Side-chain preferences of a nanobody modelled against a bS18 acetyltransferase

The target is the [ribosomal protein bS18]-alanine N-acetyltransferase of Desulfocapsaceae, or possibly one domain of it.

Target sequence: MFKADVAMVERIEQQTFSPWSQSSLIEELHQDRGVVFVAEEAADLCISGIDRILGWCACRFCVPEAELLKIAVHTRARRQGLAIHLLKHLEQFLVSKGVDTLFLEVRSQNQSALNLYVKSGFLQVGKRSGYYSNPEDNALIYRKKIAGNV

Starting nanobody, numbered sequentially along the chain: QVQLVESGGGSVQAGGSLRLSCAASGNTSRLNAMGWFRQGPGKEREGVASIRTSDGSTYYTDSVKGRFTISQDNAKNTIYLQMNSLKPEDTAMYFCAGADIRIRRFNEETSLAYWGRGTQVTVSS

Here is the predicted structure of the unmutated complex.
Amino acid sequence: MFKADVAMVERIEQQTFSPWSQSSLIEELHQDRGVVFVAEEAADLCISGIDRILGWCACRFCVPEAELLKIAVHTRARRQGLAIHLLKHLEQFLVSKGVDTLFLEVRSQNQSALNLYVKSGFLQVGKRSGYYSNPEDNALIYRKKIAGNV
Amino acid sequence: QVQLVESGGGSVQAGGSLRLSCAASGNTSRLNAMGWFRQGPGKEREGVASIRTSDGSTYYTDSVKGRFTISQDNAKNTIYLQMNSLKPEDTAMYFCAGADIRIRRFNEETSLAYWGRGTQVTVSS
């Protein structure tokens, strides 16, 4: 069942704060109310054999709400605004499903992700002290209204 | 949508030079890579040279290294192929190709490149 997508996503995950295991990724693909997107370059032009998946995200939704579970971009592609493009695509998909509100949880120490979410219009709405381990860290809870009168 | 238009093809004697241009138009904001491919009579299409606009990396197939140079002008959304020391085996239809970064569902079909209509290069002995 699994394709080269799994291997390329795993290589991105090794560059993140809390890498997903292959089993977690596979489990998410079987979610009825979940979606996984990848950002890719066309294989036709990939002459050098460089990985063509440059970013990915995973989300679960229970209308009218959704939760972004993961978003990550390969280090060589970060300067291209790719995470913002992934979020916009995800938001369009979620709106088409009747979602109006998107939540996420993020390590308080993950400054690059915090900057992304603020720039993308998320607002902090909560905090869970000591939620993460290895290392210990707080979870910040962010929310964005994605449908209706924005 | 991206449209690619090649120019600069023609006929030349062996040892001569040509410069191909490929201008990209339309929704080019996400266009991340461009390249040149060629197809000779009765042959499969093959990659010649490519450039990734995001980091400037280039690739050349072995048969053109040292003779061909790919370059870009990002202000004009245009790439060039300078072809020097041309040989009869370089005779082909030359195609420009381009790719944006596309977002798709996991495990769905892989994205395909945009293609120009091609420009003929003929090298006589």

All structures and outcomes described here are computed predictions, and none has been checked by experiment.

The first mutant combines Ser54→Gln in CDR2 with Ala99→Trp in CDR3. In the starting design, the initial baseline, Ser54 hydrogen-bonds to target Gln80, and Ala99 rests against target Ala42 and Leu45. The mutant underperforms in silico. Gln54 touches Gln80 without the hydrogen bond, Trp99 contacts only Ala42, and binder Ala113 loses its backbone bond to target Asp44. The bulky indole may crowd this target loop, although neither edit is tested alone.

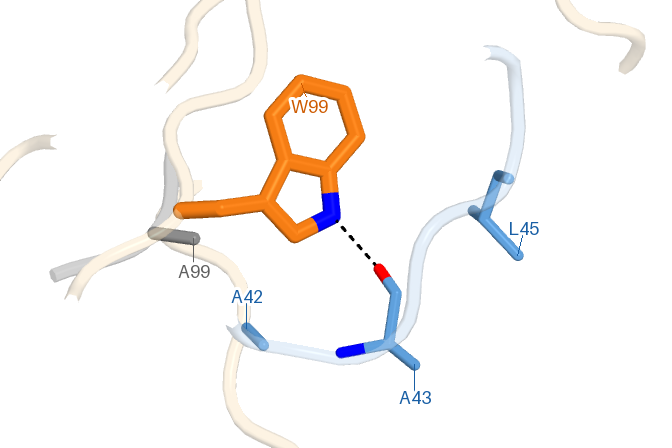
Ala99→Trp beside target Ala42, Ala43 and Leu45, with the old side chain in gray, the new one in orange and target residues in blue. Only one of the repeated predictions is pictured each time, with dashes for its possible hydrogen bonds; only those that persist from model to model count as bonds in the text.

Ala33→Arg in CDR1 comes with Arg105→Asp in CDR3. Ala33 only grazes target Leu45, while Arg105 lies against target Val35 and Phe37. The modelled interface improves, and both edits enter the baseline. Arg33 contacts Leu45 and forms a salt bridge with target Glu41, despite the nearby positive charge of target Arg76. Asp105 retains the Phe37 contact. Elsewhere, binder Asn107 gains a hydrogen bond and Ser54 loses one. The salt bridge is a plausible contributor, but its share is unresolved.

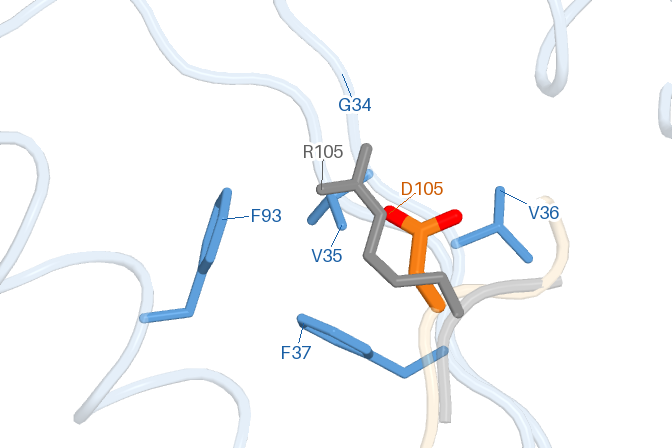
Arg105→Asp with target Val35, Val36, Phe37 and Phe93.

Ser54→Arg is next paired with Phe106→Ile in CDR3. Ser54 now scarcely reaches target Gln80, whereas Phe106 sits among target Phe2, Asp5, Val6, Val9, Leu29, Val36 and Val38. The modelled interaction is essentially unchanged, and the baseline stays. Arg54 hydrogen-bonds to Gln80, while Ile106 keeps the backbone pairing with Val36 but no longer reaches Phe2, Val6 or Val9. A gain may offset a loss, or both changes may matter little.

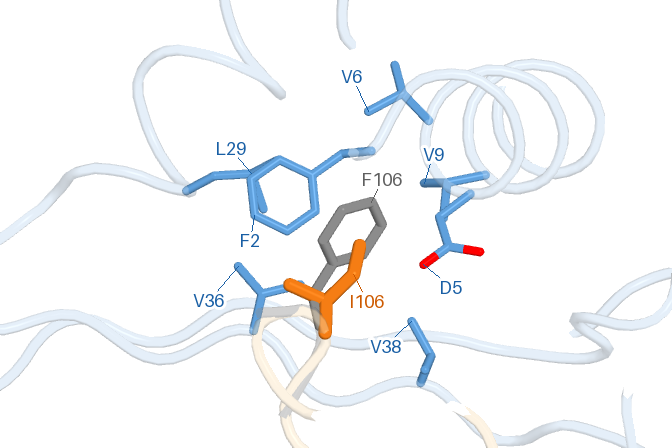
Phe106→Ile among target Phe2, Val6, Val9, Leu29, Val36 and Val38.

Two CDR3 edits follow, Asn107→Ile and Ala113→Ile. Asn107 hydrogen-bonds to the backbone of target Leu29; Ala113 touches target Leu45 and bonds through its backbone to Asp44. This mutant is expected to be a much weaker binder and is discarded. Its pose is too uncertain to assign contacts. Isoleucine cannot make the side-chain bond of Asn107 and may be too bulky at 113, but either explanation is conjecture.

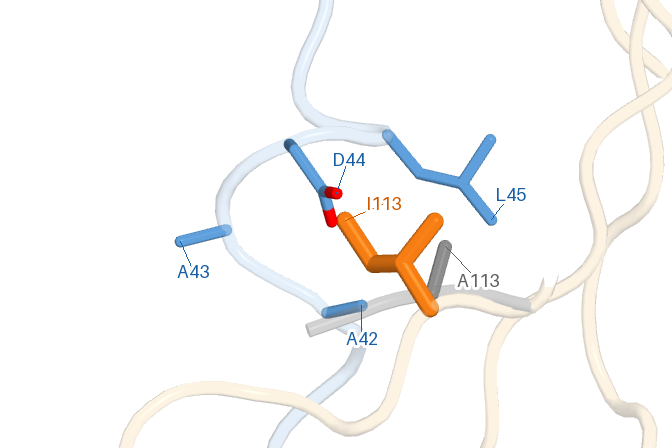
Ala113→Ile, overlaid on the earlier design's pose, near target Ala43, Asp44 and Leu45.

Another mutant carries Arg33→Tyr and, in CDR3, Ile101→Arg. Arg33 supplies the salt bridge to target Glu41, and Ile101 nestles against target Ala39, Leu54 and Leu82. The modelled interface deteriorates sharply, so neither edit is kept. No reliable pose emerges. Removing an ion pair and placing a charge on a nonpolar patch could each be responsible.

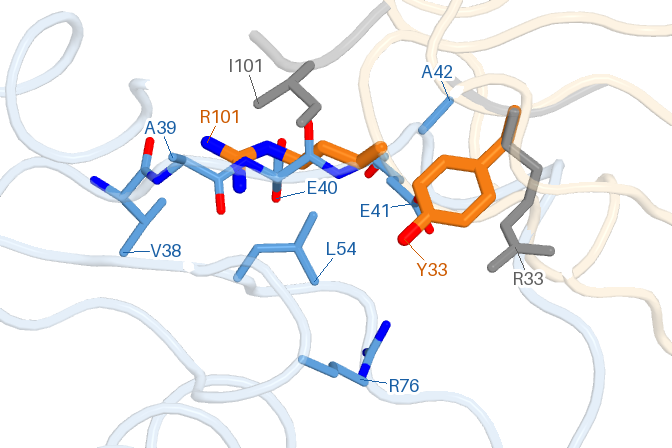
Ile101→Arg and Arg33→Tyr, overlaid on the earlier design's pose, with target Ala39, Glu41, Leu54 and Arg76.

Ile101→Lys alters only the residue facing target Ala39, Leu54 and Leu82. It underperforms the baseline in silico by a wide margin, again without a dependable pose. This position alone can therefore undo the predicted complex, probably because the hydrophobic patch cannot compensate a charged group for lost water.

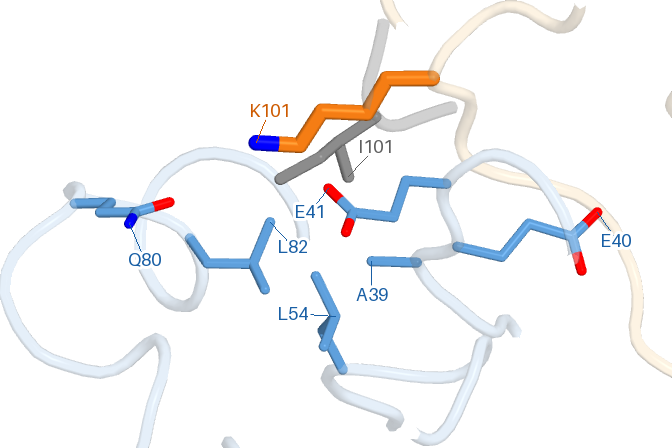
Ile101→Lys with target Ala39, Glu40, Leu54 and Leu82.

Ser54→Val replaces a hydroxyl that lies just within reach of target Gln80. The mutant performs on a par with the baseline in silico and is not adopted. Valine makes equally marginal contact, suggesting that this position contributes little.

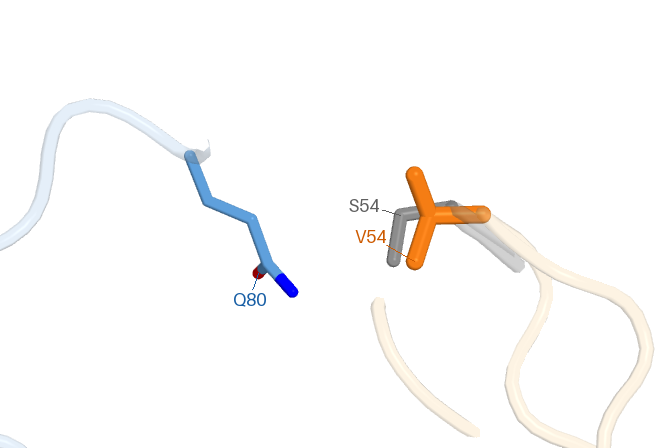
Ser54→Val near target Gln80.

Arg52→Tyr in CDR2 accompanies Ile101→Leu. Binder Arg52 sits near the like-charged target Arg76, and Ile101 covers its nonpolar patch. The modelled interaction gets weaker, leaving the baseline in place. Tyr52 contacts target Glu41 and hydrogen-bonds to Arg76, but Leu101 trades target Ala39 and Leu54 for Glu40, and binder Ser111 loses both hydrogen bonds to Glu40. These losses may outweigh any relief of charge repulsion.

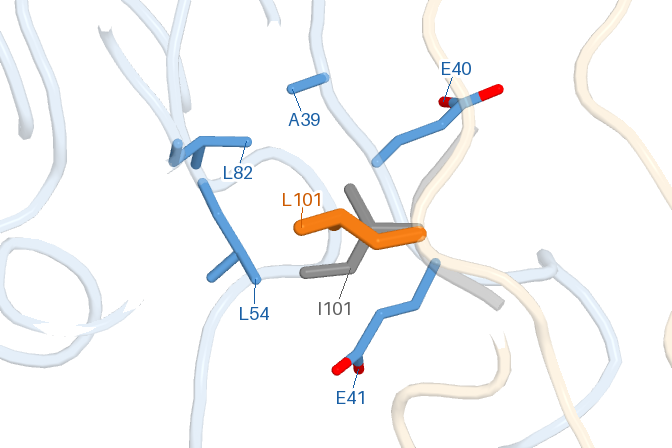
Ile101→Leu with target Ala39, Glu40, Leu54 and Leu82.

Thr110→Pro changes a CDR3 residue that touches target Met1 and Ala43 and hydrogen-bonds to target Glu40 and Arg52. The mutant outperforms in silico and becomes the baseline. Pro110 lies against target Met1 and Arg52 with neither hydrogen bond, so the contacts do not explain the gain. Proline restricts the backbone and may favor the loop's bound shape.

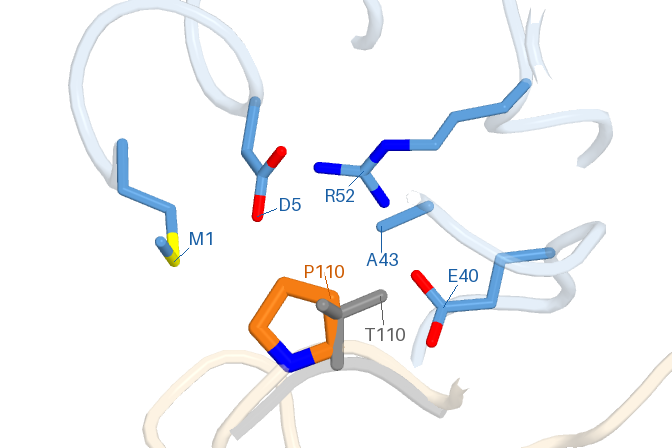
Thr110→Pro with target Met1, Glu40, Ala43 and Arg52.

Ile101→Leu now appears alone, at the patch formed by target Ala39, Leu54 and Leu82. The modelled interface holds steady, and isoleucine is retained. Leu101 contacts Ala39, Leu82 and target Glu40, so a similar hydrophobic side chain seems acceptable. This casts suspicion on Tyr52 in the earlier pair, although the baseline has since changed.

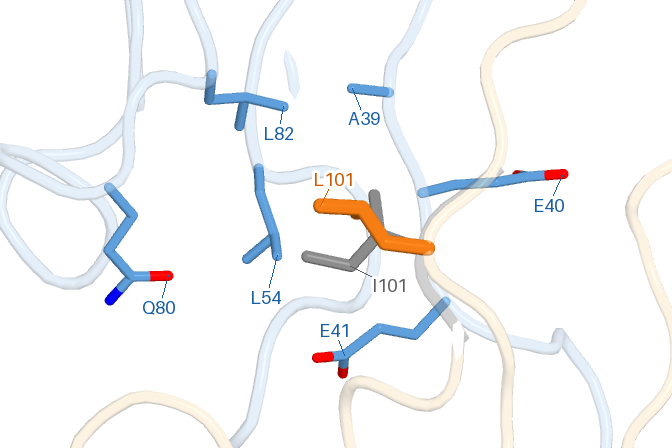
Ile101→Leu amid target Ala39, Glu40, Leu54 and Leu82.

Ile101→Gln presents a neutral amide to the same three target residues. A weaker binder is expected, and the edit is dropped. Gln101 reaches only Leu54, consistent with a patch that favors hydrocarbon over polar groups, though the penalty is smaller than for lysine.

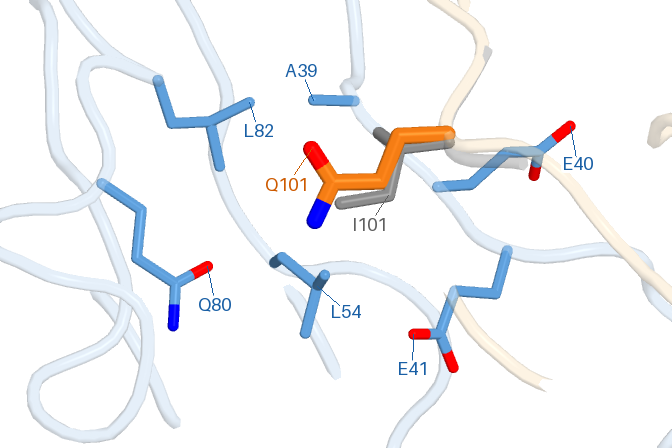
Ile101→Gln with target Ala39, Leu54 and Leu82.

Arg104→Tyr concerns a CDR3 residue that forms salt bridges with target Asp5 and Glu40 and pairs with the backbone of target Val38. The modelled interaction gets much weaker, and arginine stays. Tyr104 preserves the backbone pairing and hydrogen-bonds to Glu40, but both salt bridges vanish, as do the bonds from binder Ser111 to Glu40. The two carboxylates apparently need a positive partner.

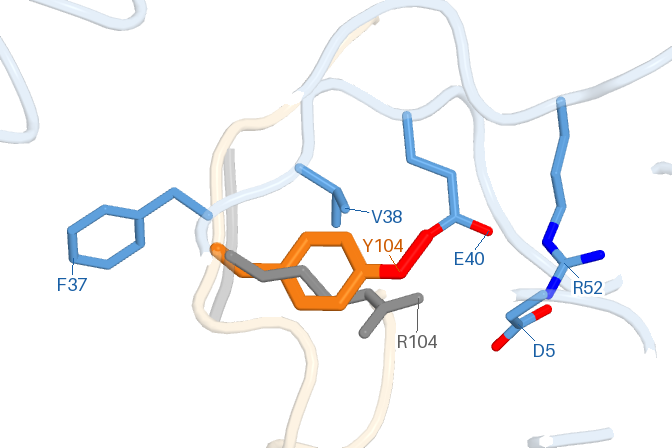
Arg104→Tyr with target Asp5, Val38, Glu40 and Arg52.

Ile101→Thr and Phe106→Val together shrink the residues occupying the target's Leu54 patch and its pocket around Val6 and Leu29. The modelled interface deteriorates, and the pair is rejected. Thr101 touches only target Ala39; Val106 gains target Met1 but loses Phe2, Asp5 and Val6. Binder Asn32 and Asn107 also lose hydrogen bonds. Poorer hydrophobic coverage is a likely cause, though it cannot be assigned to one edit.

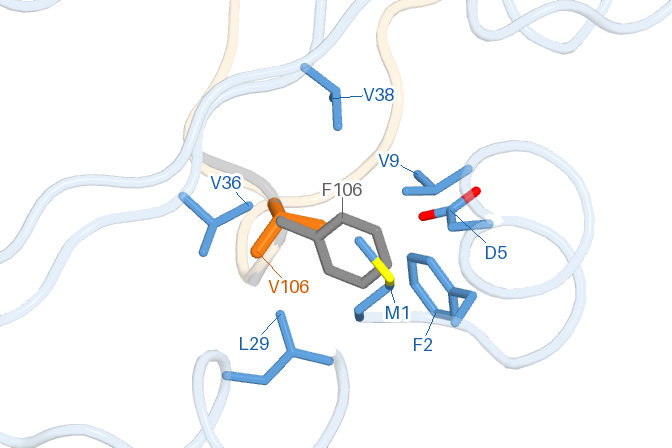
Phe106→Val with target Met1, Phe2, Leu29, Val36 and Val38.

In CDR1, Asn32→Asp alters a side chain hydrogen-bonded to target Glu41. Predicted binding stays about level, as does the choice of baseline. Asp32 gives up the bond and places a negative charge near Glu41, which suggests that this polar contact is of little importance.

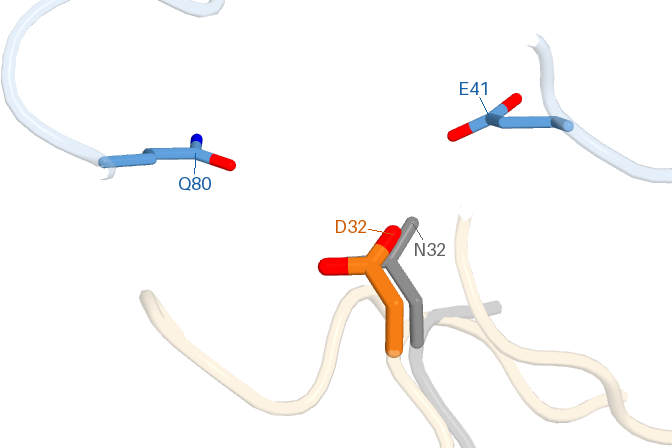
Asn32→Asp near target Glu41 and Gln80.

Asn32→Tyr is then combined with Ala99→Gly. Asn32 bonds to target Glu41, while Ala99 only brushes target Ala42 and Leu45. The mutant is expected to be a stronger binder, and both edits are carried forward. Tyr32 lies against Glu41 and target Leu54, and Gly99 keeps only a glancing contact with Leu45. The ring may extend the nonpolar contact beside binder Ile101, and glycine may ease the loop's fit, but the two effects are not separated.

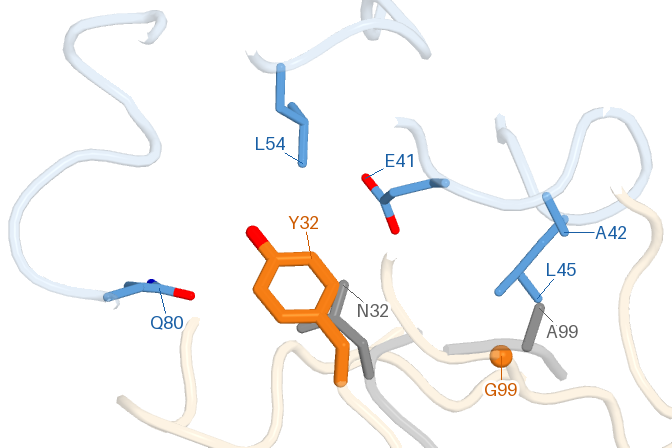
Asn32→Tyr and Ala99→Gly with target Glu41, Ala42, Leu45 and Leu54.

Phe106→Trp and Ser111→Phe enlarge two CDR3 residues. Phe106 fills its hydrophobic pocket, and Ser111 hydrogen-bonds to target Glu40 and Ala43. The modelled interaction is about as strong as before, and neither edit is adopted. Trp106 gains target Val9 but loses Phe2, while Phe111 keeps the backbone bonds and replaces the hydroxyl's bond to Glu40 with packing. These exchanges may roughly balance.

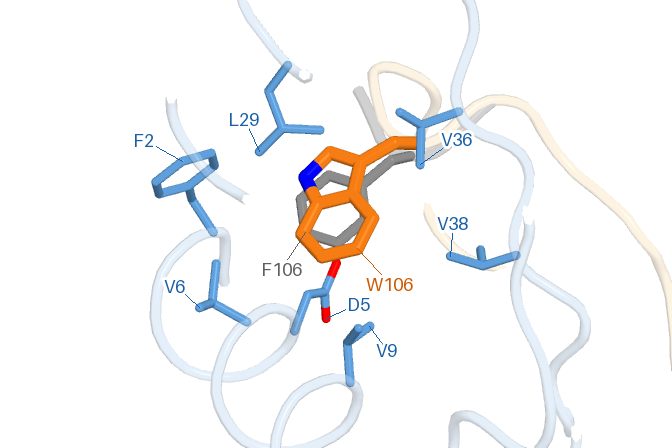
Phe106→Trp among target Phe2, Val6, Val9, Leu29, Val36 and Val38.

The best design overall carries Asn32→Tyr, Ala33→Arg, Ala99→Gly, Arg105→Asp and Thr110→Pro. It far outperforms the starting nanobody in silico, and its interface is predicted with confidence.

Final sequence: QVQLVESGGGSVQAGGSLRLSCAASGNTSRLYRMGWFRQGPGKEREGVASIRTSDGSTYYTDSVKGRFTISQDNAKNTIYLQMNSLKPEDTAMYFCAGGDIRIRDFNEEPSLAYWGRGTQVTVSS

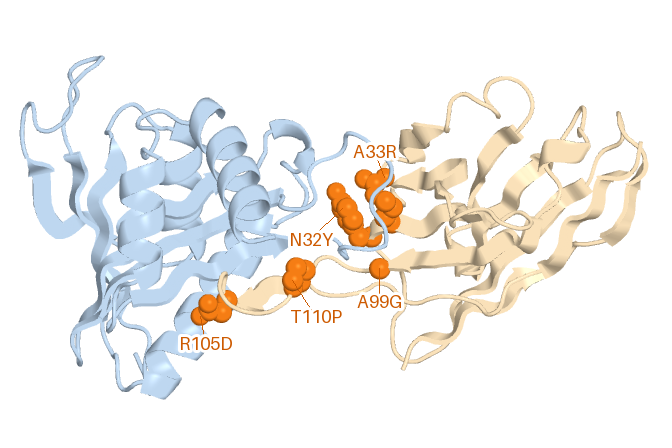
The final complex, with the target in pale blue, the binder in pale orange and side chains that differ from the start as orange spheres.

Against this target, the predictions favor a CDR3 whose backbone pairs with the target strand at Val36, Val38 and Glu40. The clearest side-chain needs are isoleucine or leucine at binder position 101, beside target Ala39 and Leu82, and arginine at 104, between target Asp5 and Glu40. Binder Ile103, never varied, packs against target Phe37, Leu86 and His89. Position 106 suits a large hydrophobic residue, with isoleucine and tryptophan tolerated in paired edits. Proline is favored at 110, whereas position 54 appears permissive. Binder Arg33 and Tyr32, both against target Glu41, are favored along with their respective partners Asp105 and Gly99. The predictions argue against polar or positively charged residues at 101 and against losing the charge at 104. Less certainly, they also disfavor bulk at 99, tyrosine at 52 and isoleucine at both 107 and 113.